Mutating a minibinder against a YolD-like protein

The target is a YolD-like protein from Bacillales: MRQLNLFELEFEQHQPKFQLMDTVKVILIDEQLDSETYHYRKFYEAHIINKAGEITNIHISPAGVTYEVDIYGAKYYLLEEELI

The starting binder is: SPELEYLLRRFKEIDDQFFARELAKLPGEDAANPFIATQLARRIFRRAMKIFKALVARLQAGGGLTPEDVLTRLVEAMN

This is the structural model for those sequences.
């Protein structure tokens, strides 16, 4: 049985759900879950909601995972909770 | 409502201005990194929207604010 150190345990929750070249669909995050992301996306980027795109880059930090998604030739930077 | 639509349009202009100002303070390599720029944009928007919502609530409650007072106070709070 493999032992995880504290560093590995602290970052285990930030393993990316998606990988490069995956096709994903943008959803509007539940406002109750993340009101600020809900409003930001609706305010500035409503046109990409329910659109599909390809993962072209992945950024992992202590705050979480952010994806660069190509949607019709433009790049968007989306949280893991905004994709399915 | 036409008044809220006006305020949201002006909010977008103000948020864009503060984002641009803060982005210009970053080293060029950080400002060119879209993951860093996105985090900054969300941080500025989070703060601006929180203040804006509170001021709009006071306006709608009849607290003696005008729409221009909301915008002026937003800019002051963001400085």
């Amino acid at each position: 049985m493999r032992q995880l150190n504290l560093f590995e345990l602290e970052f285990e929750q930030h393993q990316p759900k998606f990988q490069l070249m995956d096709t994903v669909k943008v959803i509007l995050i539940d406002e109750q879950l993340d009101s600020e992301t809900y409003h930001y996306r609706k305010f500035y980027e409503a046109h990409i909601i329910n659109k599909a795109g390809e993962i072209t880059n992945i950024h992992i930090s202590p705050a979480g995972v952010t994806y660069e998604v190509d949607i019709y030739g433009a790049k968007y930077y989306l949280l893991e909770e905004e994709l399915i | 409502s036409p008044e809220l639509e006006y305020l949201l349009r002006r909010f977008k202009e103000i948020d864009d201005q503060f984002f641009a100002r803060e982005l210009a303070k970053l080293p060029g390599e950080d400002a060119a990194n879209p993951f860093i720029a996105t985090q900054l944009a969300r941080r500025i928007f989070r703060r601006a929207m929180k203040i804006f919502k509170a001021l709009v609530a006071r306006l709608q409650a009849g607290g003696g604010l005008t729409p221009e007072d909301v915008l002026t106070r937003l800019v002051e709070a963001m400085n």

All structures and binding outcomes here are computed predictions, not experimental measurements.

1. What does K12M+F35L do to the binder? K12, in helix 1, rests on target F43 and Y44; F35, in helix 3, lies against target N57, H59, T66 and Y77. Prediction: a large loss, so the starting design stays. No reliable binding arrangement emerges, and the two mutations' effects cannot be separated.

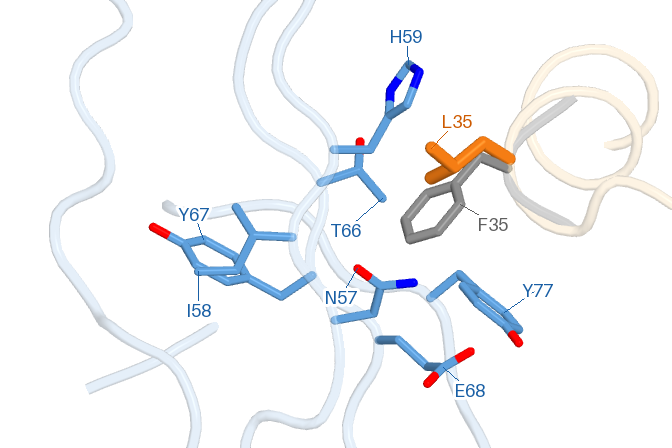
F35L laid onto the earlier design's pose, with the old side chain gray, the new one orange, and target residues including N57, H59, T66 and Y77 blue. Dashes in these pictures mark polar contacts in a single prediction; the text counts only contacts that most of the models share.

2. How does K12R+D15F fare, given that binder K12 touches target F43 and Y44, and binder D15 hydrogen-bonds to that tyrosine? Prediction: the variant is expected to bind worse and is set aside. Its placement is uncertain, so contacts cannot explain the loss.

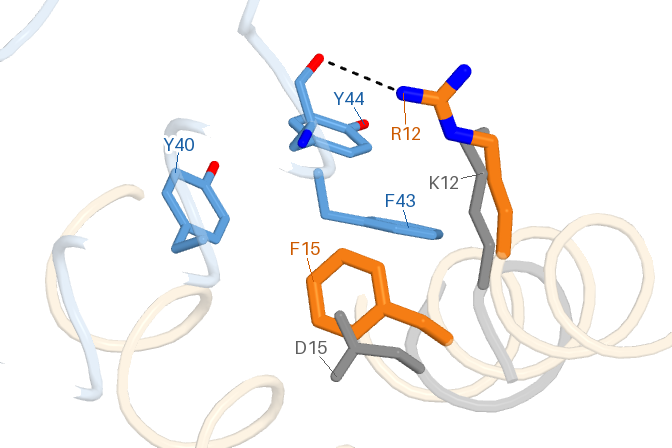
K12R+D15F beside target Y40, F43 and Y44.

3. What follows from F35K+K53L? Binder F35 covers target N57, H59, T66 and Y77, while binder K53 hydrogen-bonds to target H39. Prediction: computed affinity falls sharply, and neither mutation is kept. The complex is not dependably modelled, but lysine lacks a flat ring for packing and leucine's side chain cannot hydrogen-bond, so both may contribute.

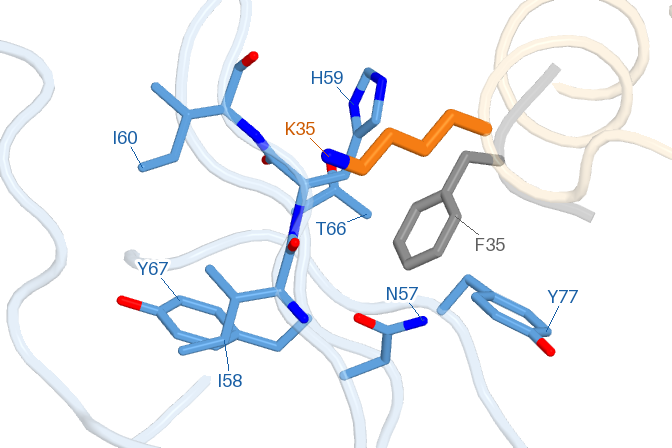
F35K laid onto the earlier design's pose, near target N57, H59, T66 and Y77.

4. What if F35I+K53N puts a branched hydrophobic residue and a short amide at those same contacts? Prediction: a loss, leaving the starting design in place. The binding geometry is unresolved; isoleucine may cover less surface than the ring, and asparagine may not reach target H39.

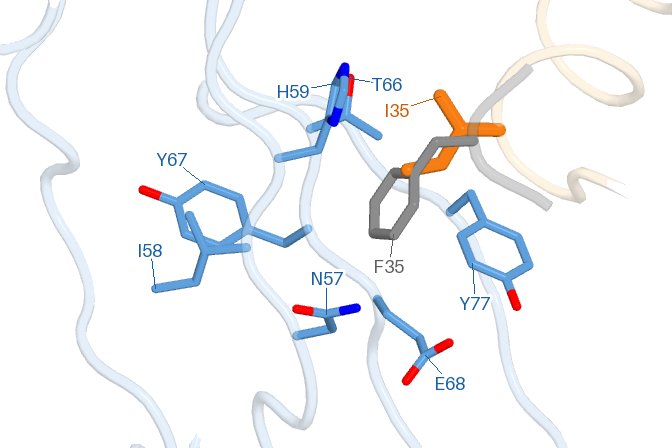
F35I with target N57, H59, T66 and Y77.

5. How does A41K+K53R affect binding? In helix 3, binder A41 grazes target Y40, and binder K53 hydrogen-bonds to target H39. Prediction: a gain, making this the best design so far. Binder K41 lies against target Y40 and Y44, while binder R53 rests on target H39 and hydrogen-bonds to it and S35. Binder R42 gains a hydrogen bond to target T37, though contacts with target N57 and L79 disappear. Lysine's reach and arginine's extra hydrogen-bond donors could each help.

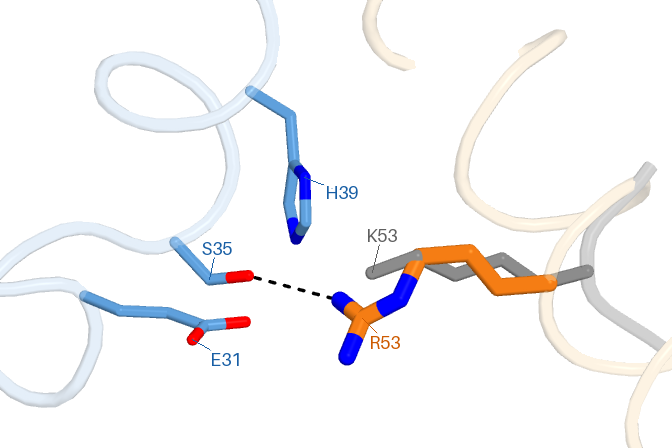
K53R with target E31, S35 and H39.

6. What comes of R42N+M49V in helix 3? Binder R42 hydrogen-bonds to target T37 and leans on Y40, close to the target's similarly charged R41; binder M49 has no lasting contact. Prediction: a large loss, and the pair is dropped. No trustworthy complex results, but arginine's contacts may be worth more than relief from charge repulsion.

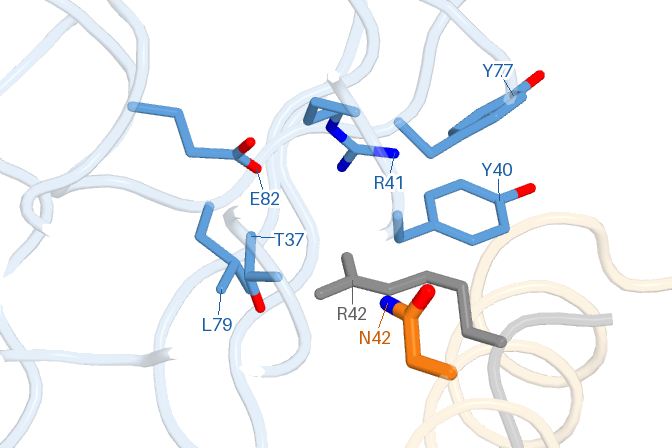
R42N among target T37, Y40 and R41.

7. Does Q17R matter, at a binder position in helix 1 with no regular target contact? Prediction: modelled affinity rises, and Q17R joins the best design so far. The arginine makes no regular contact either, so the interface does not explain the gain.

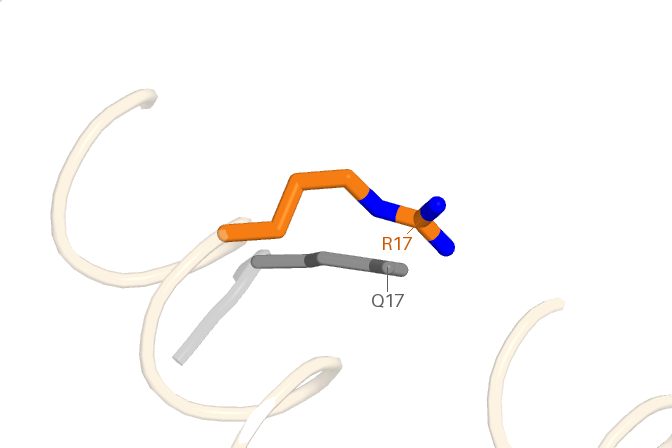
Q17R, with no target residue near enough to draw.

8. What is the effect of D16S+F35L? Binder D16, in helix 1, brushes target Y44, and binder F35 now sits against target H59, T66 and Y77. Prediction: a large loss, so both are discarded. S16 still brushes the tyrosine, but L35 loses target Y77, and binder R53 stops packing against target H39. Lost aromatic packing is a plausible cause.

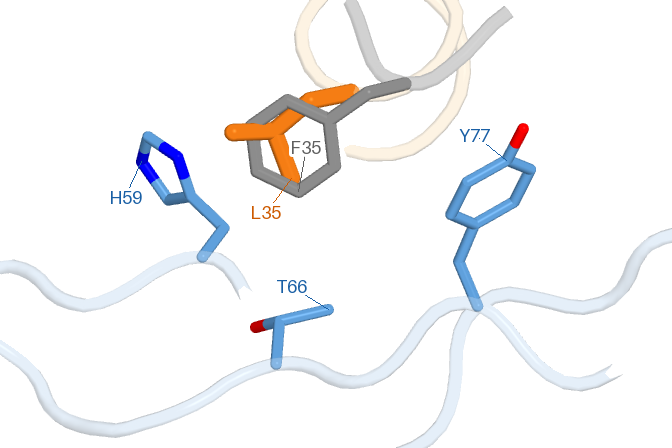
F35L beside target H59, T66 and Y77.

9. How does the binder respond to K12Y+T66S? Its K12 lies on target F43 and Y44, while its own T66, in a loop, has no persistent contact. Prediction: it is expected to bind much worse, and the pair is not retained. Its position is uncertain, though a bulky ring may fit poorly where flexible lysine lay.

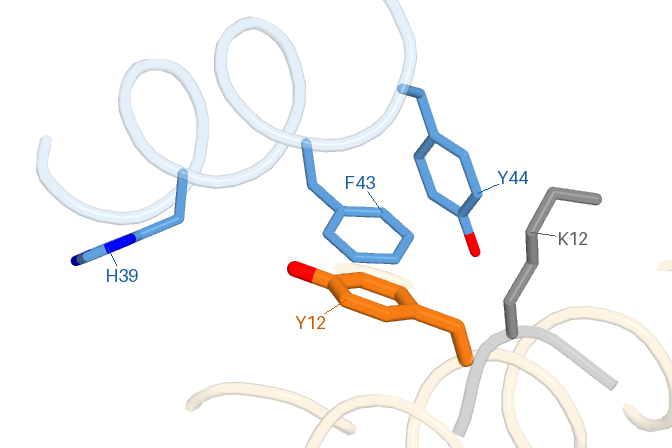
K12Y near target H39, F43 and Y44.

10. What happens with F35L+A54R? Binder F35 touches target H59, T66 and Y77; binder A54, further along helix 3, has no settled partner. Prediction: computed affinity drops steeply, and neither is adopted. R54 finds no partner, L35 loses target T66, and binder R53 loses its hydrogen bond to target H39. Leucine again seems unable to span the patch.

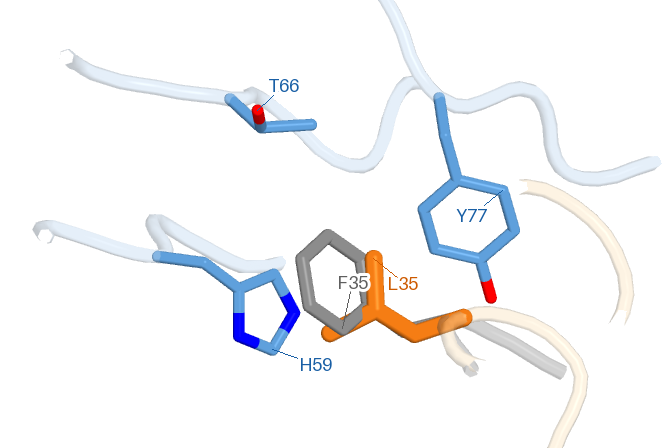
F35L facing target H59, T66 and Y77.

11. Where does F35A+R42V lead? Binder F35 meets target H59, T66 and Y77, and binder R42 engages target T37 and Y40. Prediction: a large loss; the best design so far stands. A35 loses target Y77, and V42 touches target E36 and Y40 without bonding to T37. Binder M49 gains target F43, but binder K41 and R53 lose their hold on target Y44 and H39, respectively. The smaller side chains may reseat helix 3.

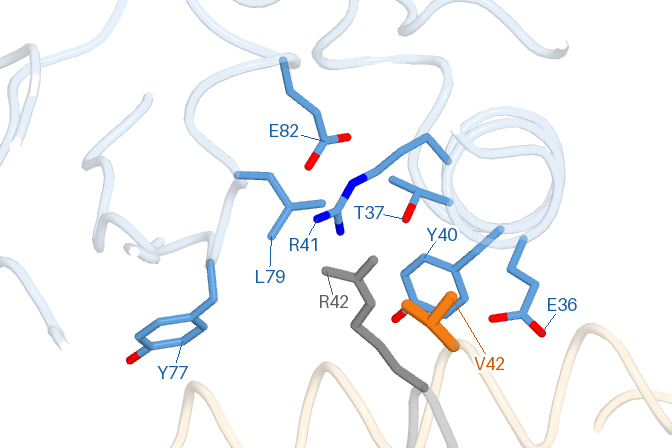
R42V with target E36, T37, Y40 and R41.

12. What about E29A+F35L, pairing a helix 2 position lacking stable target contact with the binder's ring on target H59, T66 and Y77? Prediction: modelled affinity falls a long way, and the variant is left behind. A29 remains unengaged and L35 misses target Y77, which points toward the leucine.

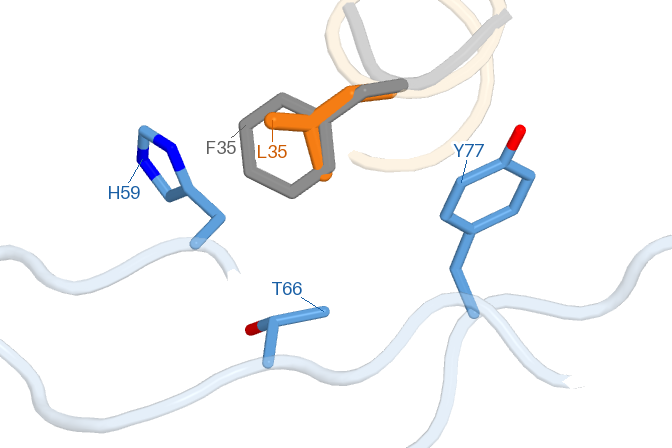
F35L near target H59, T66 and Y77.

13. What does F35L do alone, at that same target patch? Prediction: a large loss, so the binder keeps F35. Leucine holds target H59 and Y77 but loses T66. This step isolates the mutation and suggests that hydrophobicity is not enough: the patch appears to need a broad, flat ring.

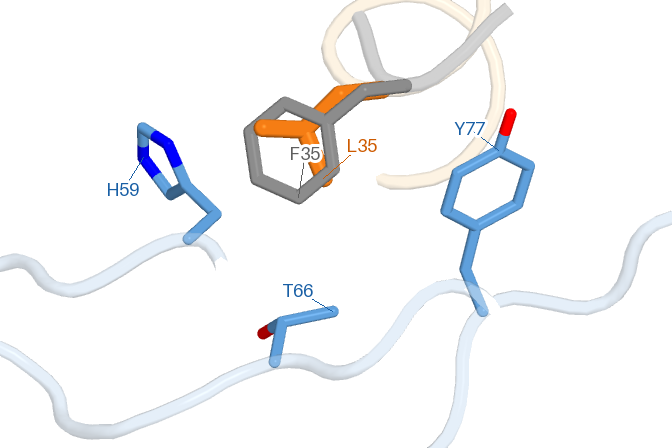
F35L alongside target H59, T66 and Y77.

14. How does P34W+R46K turn out? In helix 3, binder P34 rests against target Y77, and binder R46 forms a salt bridge with target E36. Prediction: a large loss, and neither is carried forward. No dependable arrangement is found; tryptophan may crowd the site, or lysine may bridge less well despite keeping the charge.

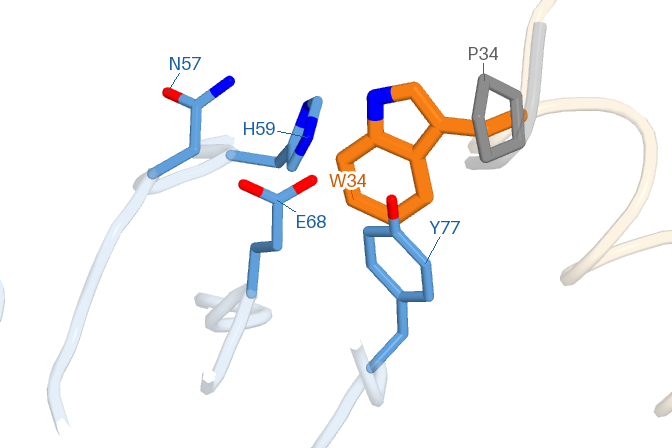
P34W laid onto the earlier design's pose, near target N57, H59, E68 and Y77.

15. What results from D15F+D30V? Binder D15 hydrogen-bonds to target Y44, while binder D30, in helix 2, makes no sustained contact. Prediction: the variant is expected to bind better and becomes the best design so far. F15 lies against target Y44, and V30 stays unengaged. Binder L8 and D16 pick up target H39 and Y44, respectively, and binder R46 adds a salt bridge to target D34. Binder P34 and F35 lose target Y77 and T66, respectively, and binder R53 loses its hydrogen bond to target H39. Ring packing may help, but D15F also features in step 2's predicted loss, so any benefit may depend on its neighbours.

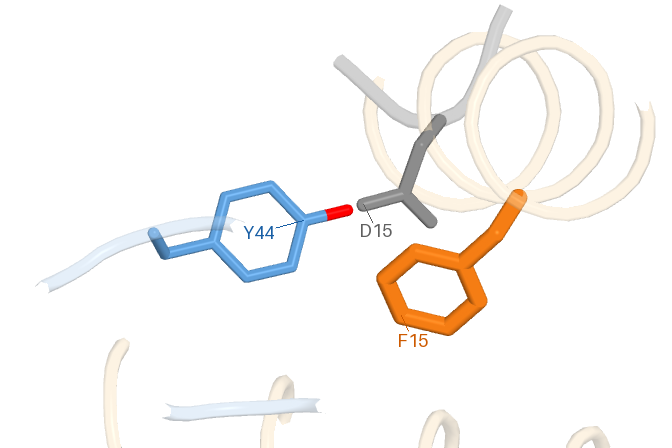
D15F beside target Y44.

16. What does F35I+Q39V bring? Binder F35 now contacts target H59 and Y77, and binder Q39, one turn along, skims target T66 and Y77. Prediction: computed affinity falls, and the pair is rejected. I35 only grazes target Y77, binder T38 loses it, and V39 has no stable contact. Isoleucine probably cannot replace the ring's surface.

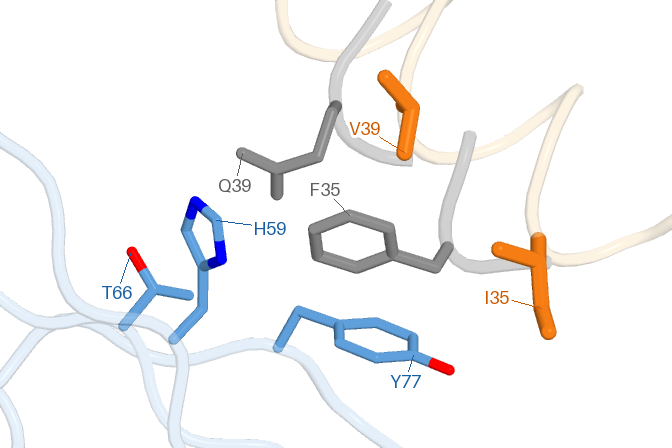
F35I+Q39V with target H59, T66 and Y77.

17. Does L23K+T66S change anything, when neither binder L23 in helix 1 nor the binder's loop residue T66 consistently meets the target? Prediction: a gain, and both enter the best design so far. Neither new residue engages the target, but binder P34 regains target Y77 and binder F35 regains target T66, suggesting an indirect effect. T66S being tolerated here makes K12Y the likelier cause in step 9.

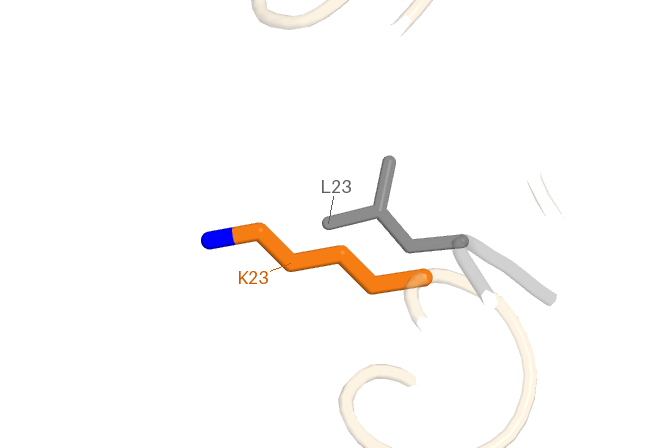
L23K, with no target residue close enough to show.

18. How does F15L fare, with binder F15 now only brushing target Y44? Prediction: modelled affinity falls sharply, so F15 stays. L15 settles on target F43, and binder R42 adds packing on target T37. However, binder L8 loses target H39 and F43, and binder D16 loses a hydrogen bond to target Y44. The ring may keep helix 1 positioned for these neighbours.

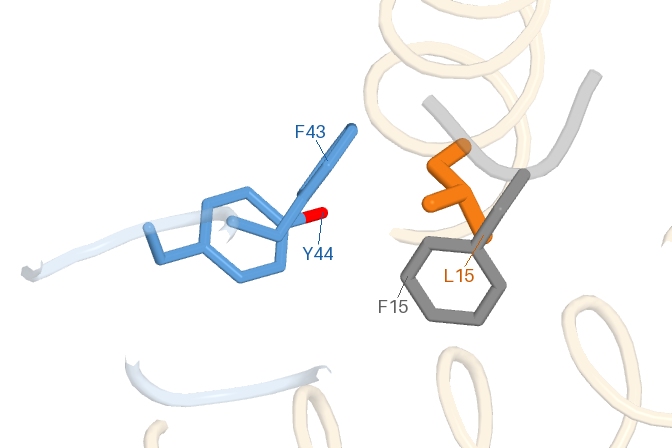
F15L near target F43 and Y44.

19. What is the outcome of F11W+T38M? Binder F11, in helix 1, meets target F43, and binder T38, in helix 3, meets target Y77. Prediction: a large loss, and both are dropped. The binder cannot be placed reliably; either larger side chain may overfill its site.

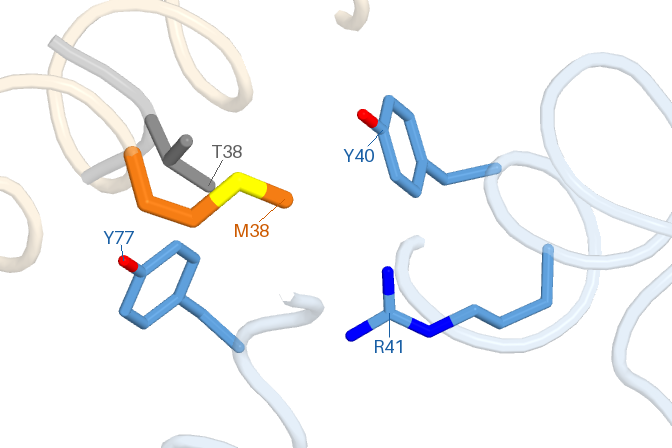
T38M with target Y40, R41 and Y77.

The best design overall comes from step 17. It carries D15F+Q17R+L23K+D30V+A41K+K53R+T66S, has a confidently modelled interface, and is predicted to bind far better than the start.

Its sequence is: SPELEYLLRRFKEIFDRFFAREKAKLPGEVAANPFIATQLKRRIFRRAMKIFRALVARLQAGGGLSPEDVLTRLVEAMN

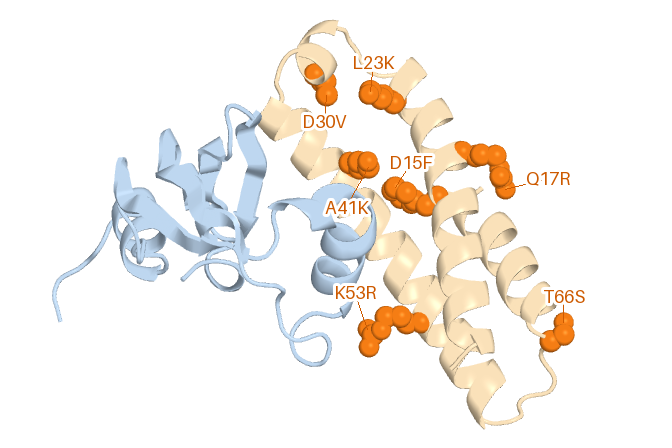
The final complex, with the target pale blue, the binder pale orange, and side chains that differ from the start as orange spheres.

The predictions favor a binder that covers the target's helical patch of H39, Y40, F43 and Y44 with hydrophobic side chains (binder L8, F11, F45 and M49) and long lysine stems (binder K12 and K41). Binder D16 adds a hydrogen bond to target Y44, and phenylalanine is preferred to leucine at binder position 15.

On the target's strands, they favor phenylalanine at binder position 35, spanning target H59, T66 and Y77, with the binder's compact P34 and T38 alongside. Arginines at binder positions 42, 46 and 53 supply hydrogen bonds and salt bridges to the target's acidic and polar stretch from D34 to T37.

The clearest mutations to avoid are F35L and F15L, each a large predicted loss alone. Every variant replacing binder F11, K12, P34, T38, R42 or R46 is also predicted to bind worse, though each carries a second mutation. Positions without direct contact can still bring predicted gains, as Q17R shows.